Designing an antibody Fv against a Pseudomonas gas vesicle protein

The target is a gas vesicle protein from Pseudomonas: MVWHGRQTDWLLQRLVQLVNNTELEFGITLTVDAGLISGQLISGKHYFKTMAEAFGGGSADETQEIRDAFKSLWLDEDEGGSPPVQFIHLKNARFFIGGQLEPHGVLWRGTIASVTGFNLGELVA

The starting Fv, numbered sequentially along each chain: VH: QVQLVQSGAEVKKPGSSVKVSCKASGYTVRNFPQHWVRQAPGQGLEWIGYILLDYGLLEYNQKFKDKATITADESTNTAYMELSSLRSEDTAVYYCARSKQEIRYWGQGTLVTVSS VL: DIQMTQSPSTLSASVGDRVTITCSASSSVNFAHWYQQKPGKAPKLLIYTTDYLRSGVPARFSGSGSGTEFTLTISSLQPDDFATYYCHQAKSFPWTFGQGTKVEVK

In silico complex, binder last:
């Protein structure tokens, strides 16, 4: 018996696909093992570009080499049929753990399979 | 390999309508945004609208809202755009296109000529 | 609507020149995308997400910018680069293109 063994939220997969195929962004809160994580759902392209810029911090030549290295990790894929999305990316992501929301947002990447629930909208302190 | 093949050039009289087809291969038309873009002779590019069947999304540039009707047929993997009440100002090359965030694939274009 | 305004509208240049085209958005956008179009042909994507080259695009092309100001640069113009260039925003509907910049032989 071939069984896929994992529970992956098809609606969340479709939302991730939507932001990957458009420039739409929207607030979302995810339930994960560590608690809740709240932020703006963004595309993988947006995540990698923002991550490369964050390593730069400034305009020094040495940081430009690091930015270029991260930029080169993004593969320019022209695909007709895409495999199911597996990863989800947030910007301004903040964990809510033990009744406290982290004061500063970060970039966050996780697997869709690790999300046990979600709602639209960001948490407000 | 992704390919978009459009129907051939059309010569139309004012007041008539035309339906341009865009046959997709190398991907499923339902899964990606399908756009229409026009280019009048000697002019720039104007976005007409798009359809994303998988999400039931259909958006038009307000300029073309009463002019263009965008549809898609999953069974033939083909997108369509119909232009109604044609006027000489509608003479242009009409491109279909597929995007992710940015447009990556363009059809060859369909010249629609409206002769007064 | 977000208006994309390119400068210049026409640019005369010689082979080997450094060419710079600017694109100004009327309000903030996430990225600019750049297309090249030759007469009688469909546009081709050159640069996406502001500064990523599409596979197969020569390294002499580069992009930069953020917010409302974006730039396409050709470091050493080649004969194949005489064409019209368009910038594009896809953040807000309607999607809008710049009016185009024709790069022609001086």

Every structure here, and every gain, loss or tie, is a computational estimate, not a measurement.

The first candidate, VH L52F + VH Y105K + VL Y52F, is predicted to strengthen binding. In CDR-H2, VH L52 only grazes target L18, whereas the larger phenylalanine lies against L18, N21 and T22. VH K105 gives up the tyrosine's hydrogen bond to target D78, and VL F52 keeps its ring against target K49, K71 and W74. Fuller packing is a plausible explanation, though no mutation is isolated. All three carry forward into the new incumbent.

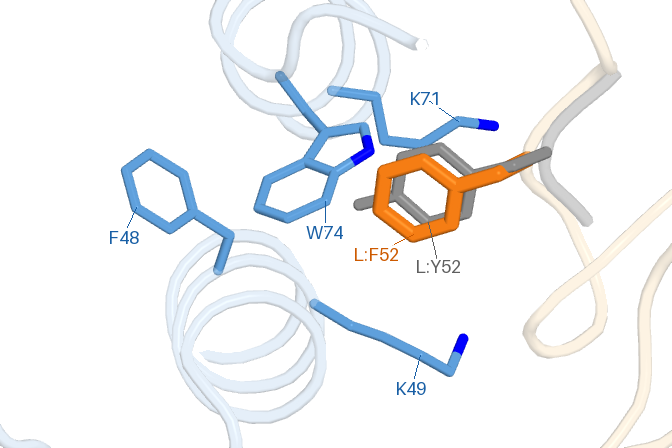
VL Y52F near target F48, K49, K71 and W74, with the old side chain gray, the new one orange and target residues blue. In every panel, a dashed line is a polar contact in that particular model; the text counts only contacts that most of the models share.

With VH L53P, the binder is a comparable predicted hit to the incumbent. Neither residue makes lasting contact with the target, so this CDR-H2 position seems tolerant. A tie leaves the incumbent in place.

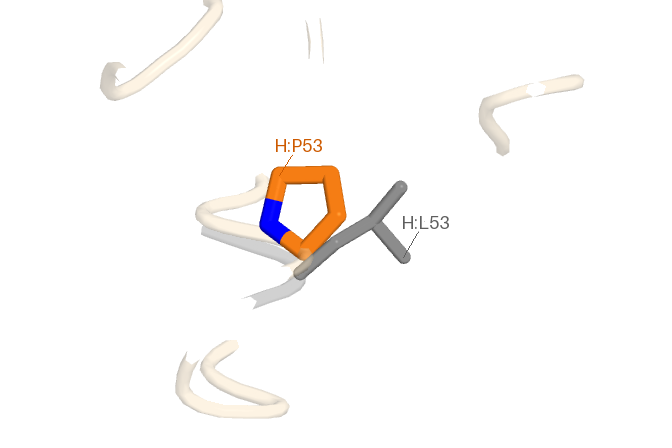
VH L53P, with no target residue close enough to draw.

I'd call VH P33L neutral for predicted binding. The CDR-H1 proline brushes target N21, and leucine settles against T22. Meanwhile VH F32 and VH F52 lose hold of N21, so the gain and losses may cancel.

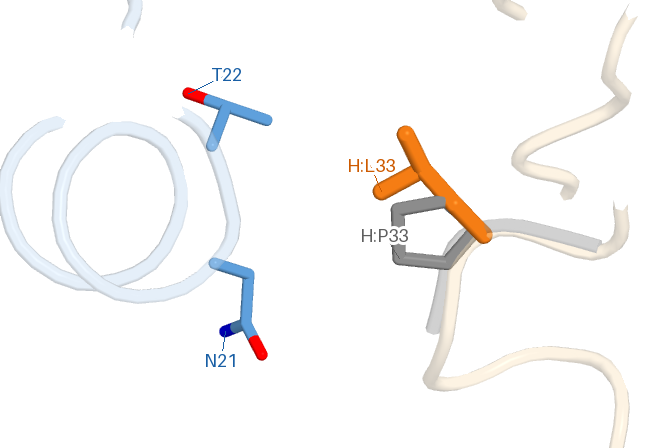
VH P33L beside target N21 and T22.

The VH G26L + VL T49D + VL S55K variant is predicted to bind far worse. VH position 26 stays peripheral. VL D49 adds a salt bridge to target K45, but VL K55 loses the serine's packing against target D76, and VH F32 and VH F52 lose contact with target N21 and T22 respectively. An attractive charge pair does not guarantee a better interface.

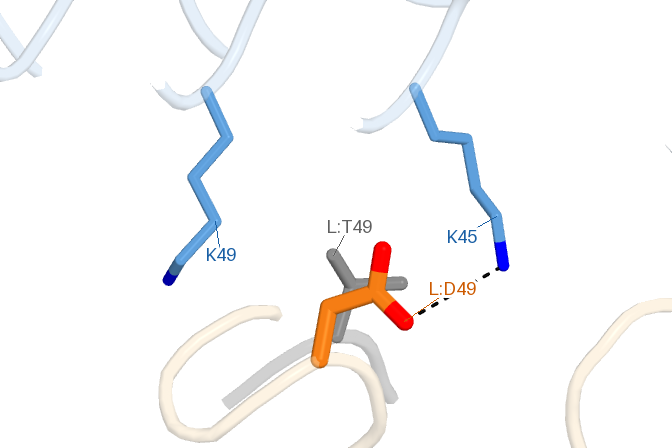
VL T49D beside target K45 and K49.

Setting VH R104P against the incumbent gives the incumbent a large predicted advantage. This CDR-H3 arginine forms a salt bridge with target D76, despite lying near the like-charged K45. Proline makes no lasting contact, and the pose shifts. Both the lost charge and proline's constraint on the backbone could be responsible.

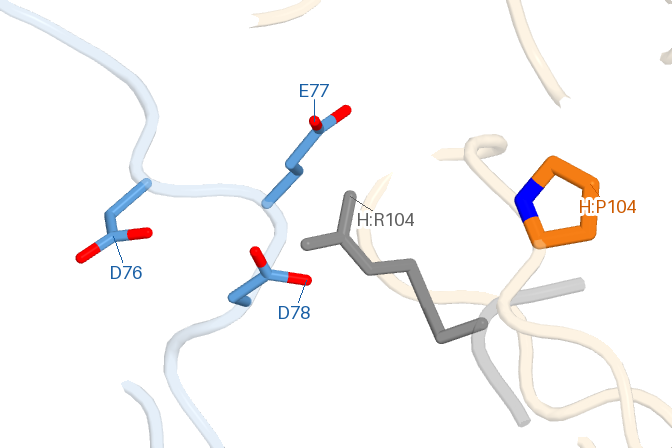
VH R104P near target D76, E77 and D78.

VH R98V + VL Y48W + VL R54K greatly weakens predicted binding. In the incumbent, both arginines pair with target D78, while the framework residue VL Y48 hydrogen-bonds to target W74 and D76. Valine removes a charge, tryptophan trades the hydroxyl for bulk, and lysine has fewer hydrogen-bond donors than arginine. The variant cannot be placed reliably, so its contacts are unknown.

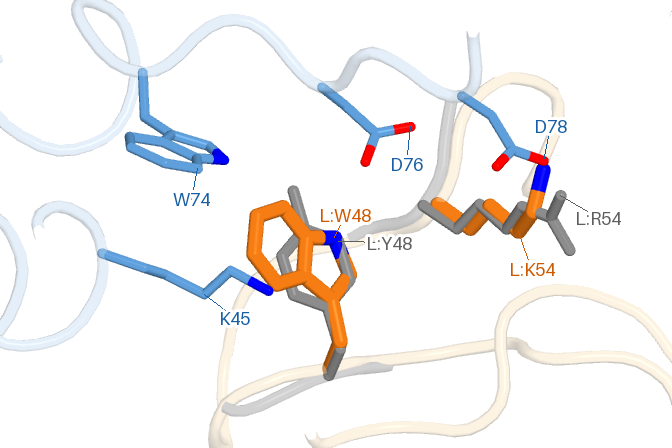
VL Y48W and VL R54K, overlaid on the earlier pose, with target K45, W74, D76 and D78.

The binder with VL K91R is a predicted match for the incumbent. The CDR-L3 lysine hardly reaches target E23, while arginine bonds to its backbone and forms a salt bridge with E25. VL N30 also switches from target E23 to E25. The added contacts bring no evident benefit, perhaps because exposed charges are already well served by water.

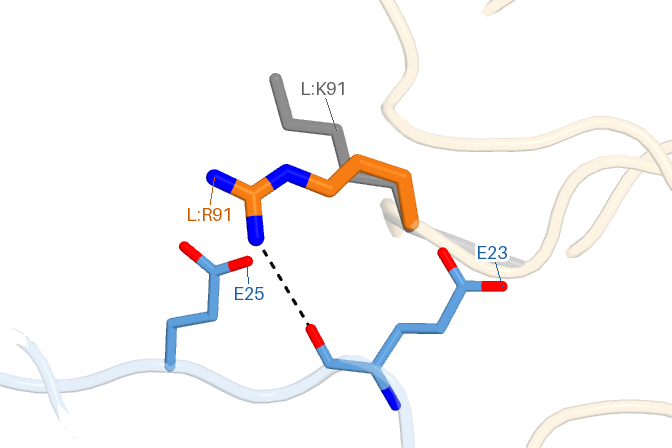
VL K91R beside target E23 and E25.

I'd call VH Y27I + VH R104S + VL D51S a heavy loser for predicted binding. It replaces a ring resting on target G80 and removes the charges that pair VH R104 with target D76 and VL D51 with target K49. No dependable pose emerges. Lost charge complementarity is a reasonable suspect, though the blame cannot be divided.

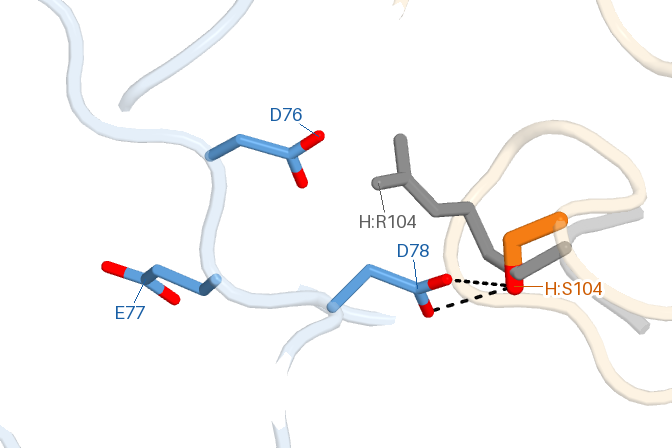
VH R104S near target D76, E77 and D78.

The VL F31L variant is expected to bind worse. The CDR-L1 ring lies against target E23, H46 and K49, whereas leucine only skims E23. Farther away, VH F52 loses target L18 and VH D54 loses its salt bridge to target R14. New hydrogen bonds to target K45 apparently cannot replace a broad aromatic face.

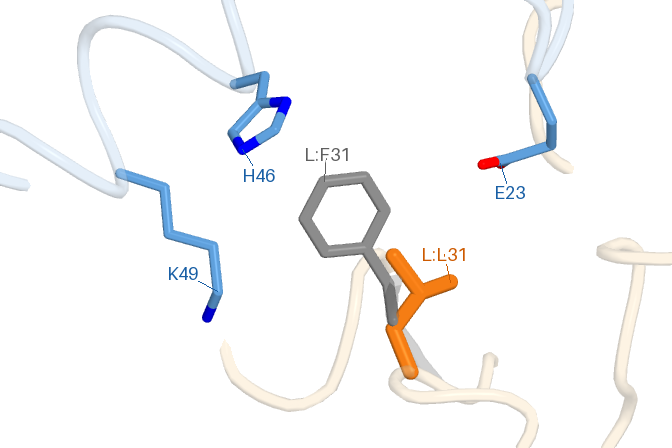
VL F31L among target E23, H46 and K49.

Between VL W95E and the incumbent, the predicted advantage goes to the variant. Neither CDR-L3 side chain holds a steady contact with the target. Elsewhere, VL N30 gains a hydrogen bond to target E25, and VH R98 leaves target D78 and now pairs with E77. The contacts do not explain the gain, which may be indirect. VL W95E carries forward, and this candidate becomes the incumbent.

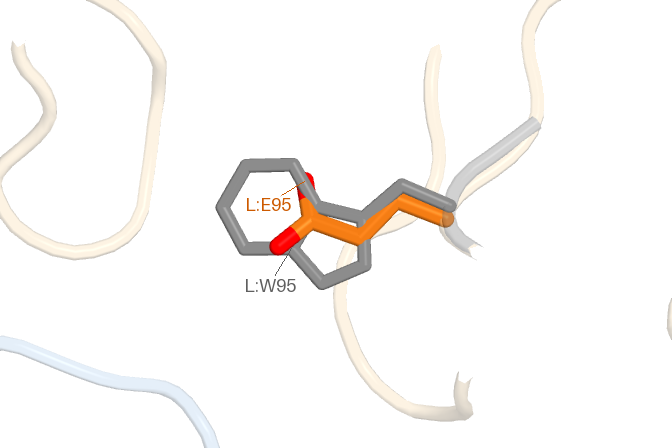
VL W95E, with no target residue near enough to show.

VH K100R + VH R104Y + VL A90S sharply weakens predicted binding. In the incumbent, VH K100 touches target N21, K45 and S82, VH R104 bridges to target D76, E77 and D78, and VL A90 rests on target E23. The variant's placement is too uncertain to read. Tyrosine cannot supply those salt bridges, which fits the earlier losses at VH position 104, although the other mutations may contribute.

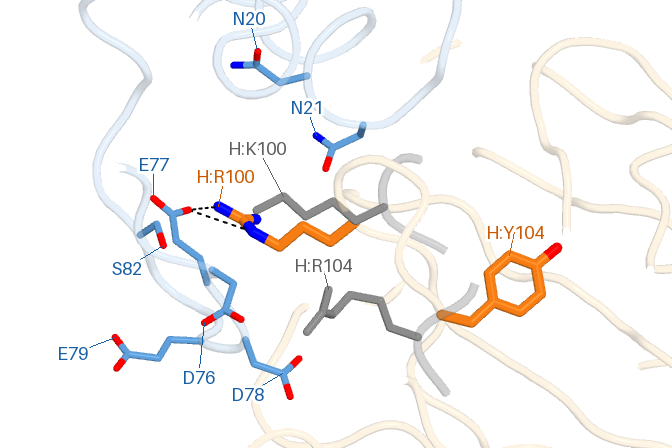
VH K100R and VH R104Y with target N20, N21, D76, E77, D78, E79 and S82.

With VH F32W + VH L57Y + VL S55R, the binder is a far weaker predicted hit. The larger rings add contacts, VH W32 with target G80 and VH Y57 with target L18 and L24. However, VL R55 loses the serine's packing on target D76 and E79 and its hydrogen bond to E79. The links from VH D54 to target R14 and from VL Y48 to target D76 also suffer. The extra bulk may unsettle the existing fit.

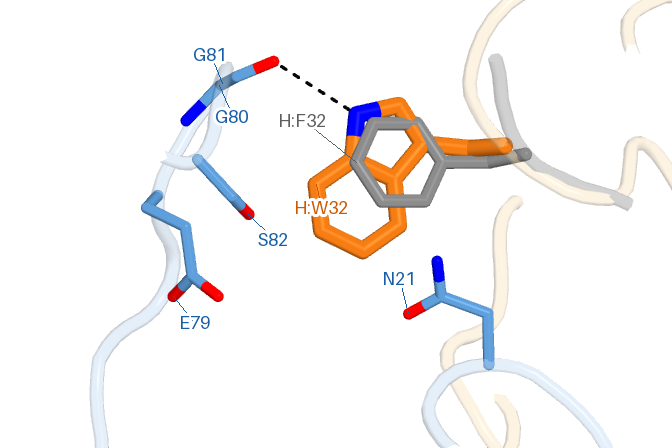
VH F32W near target N21, E79, G80, G81 and S82.

I'd call VH Y55F + VL F52Y + VL A90S a loser for predicted binding. VH F55 still lies against target R14 and L18 but, lacking a hydroxyl, no longer bonds to their backbone. VL Y52 gains a hydrogen bond to the backbone of target K71 and loses W74, while VL S90 bonds to target E23. VL S55 also lets go of target D76. The new bonds seem not to repay these losses.

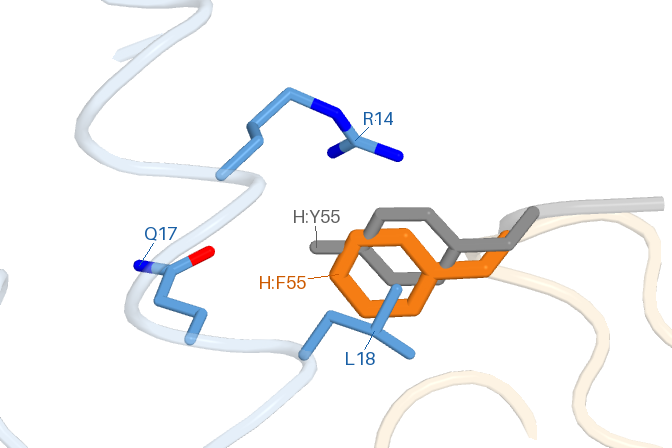
VH Y55F beside target R14, Q17 and L18.

The VH R98K + VH E102Y + VL K91R variant is modelled to bind far worse. VH K98 pairs with target E79 in place of E77. VH Y102 exchanges the glutamate's salt bridge to target K45 for hydrogen bonds to K45 and D76, and VL R91 bonds to target E23. Since VL K91R alone was neutral earlier, suspicion falls on the CDR-H3 mutations.

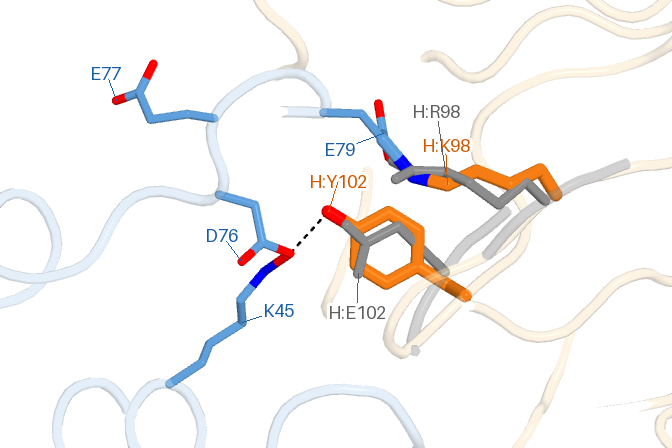
VH E102Y and VH R98K with target K45, D76, E77 and E79.

Comparing VH P33H with the incumbent, the predicted advantage lies with the incumbent. Like proline, histidine only brushes target N21 and T22, yet VH F32 loses N21 and VH F52 loses both L18 and N21. Leucine here also disturbed these neighbours, but it gained packing on T22 and kept the L18 contact, which may explain its tie.

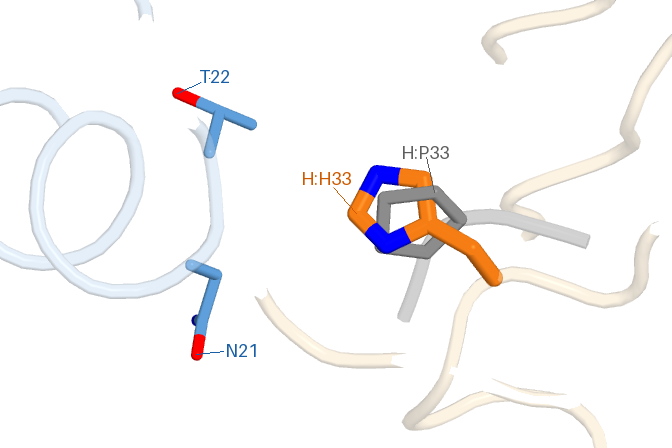
VH P33H beside target N21 and T22.

VH P33F + VH R98N + VL F93Y is predicted to weaken binding greatly. VH F33 packs against target N21 and T22, but the neighbouring rings lose the same contacts as with histidine. VH N98 gives up the salt bridge to target E77, and VL Y93 loses a faint contact with target L24. Crowding and lost charge could both matter.

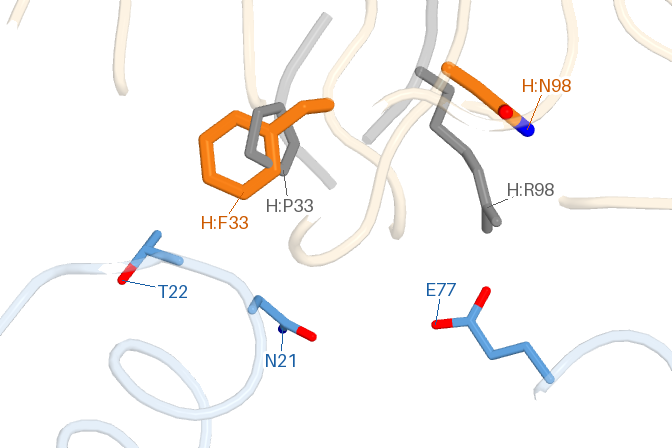
VH P33F and VH R98N with target N21, T22 and E77.

The best design overall carries VH L52F + VH Y105K + VL Y52F + VL W95E. It is predicted to bind far better than the start, with moderate confidence in the modelled interface: VH: QVQLVQSGAEVKKPGSSVKVSCKASGYTVRNFPQHWVRQAPGQGLEWIGYIFLDYGLLEYNQKFKDKATITADESTNTAYMELSSLRSEDTAVYYCARSKQEIRKWGQGTLVTVSS VL: DIQMTQSPSTLSASVGDRVTITCSASSSVNFAHWYQQKPGKAPKLLIYTTDFLRSGVPARFSGSGSGTEFTLTISSLQPDDFATYYCHQAKSFPETFGQGTKVEVK

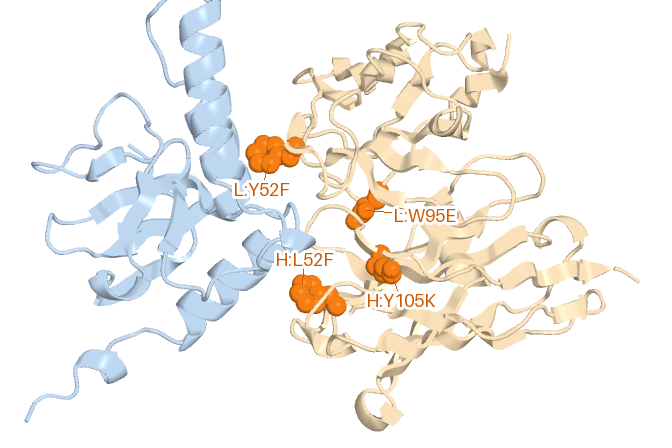
The final complex, with the target pale blue, the binder pale orange and side chains that differ from the start as orange spheres.

For this target, the predictions favor aromatic faces combined with matched charges. The rings are VL F31 against target E23, H46 and K49, VH F52 against target L18, N21 and T22, and VL F52 against target K49, K71 and W74. Tyrosines at VH 55 and VL 48 add hydrogen bonds to the backbone of target R14 and L18 and to target D76, respectively. The target's acidic stretch from D76 to E79 suits arginines at VH 104, VH 98 and VL 54, with a small serine at VL 55. Its basic R14, K45 and K49 suit the acidic VH D54, VH E102 and VL D51, in that order. Glutamate is preferred to tryptophan at VL 95, for reasons the contacts leave open.

The single mutations argue against shrinking VL F31, or placing proline at VH 104 or histidine at VH 33. The combined ones suggest, less certainly, avoiding any replacement of VH R98 or VH R104, long basic side chains at VL 55, and added bulk that displaces neighbouring contacts.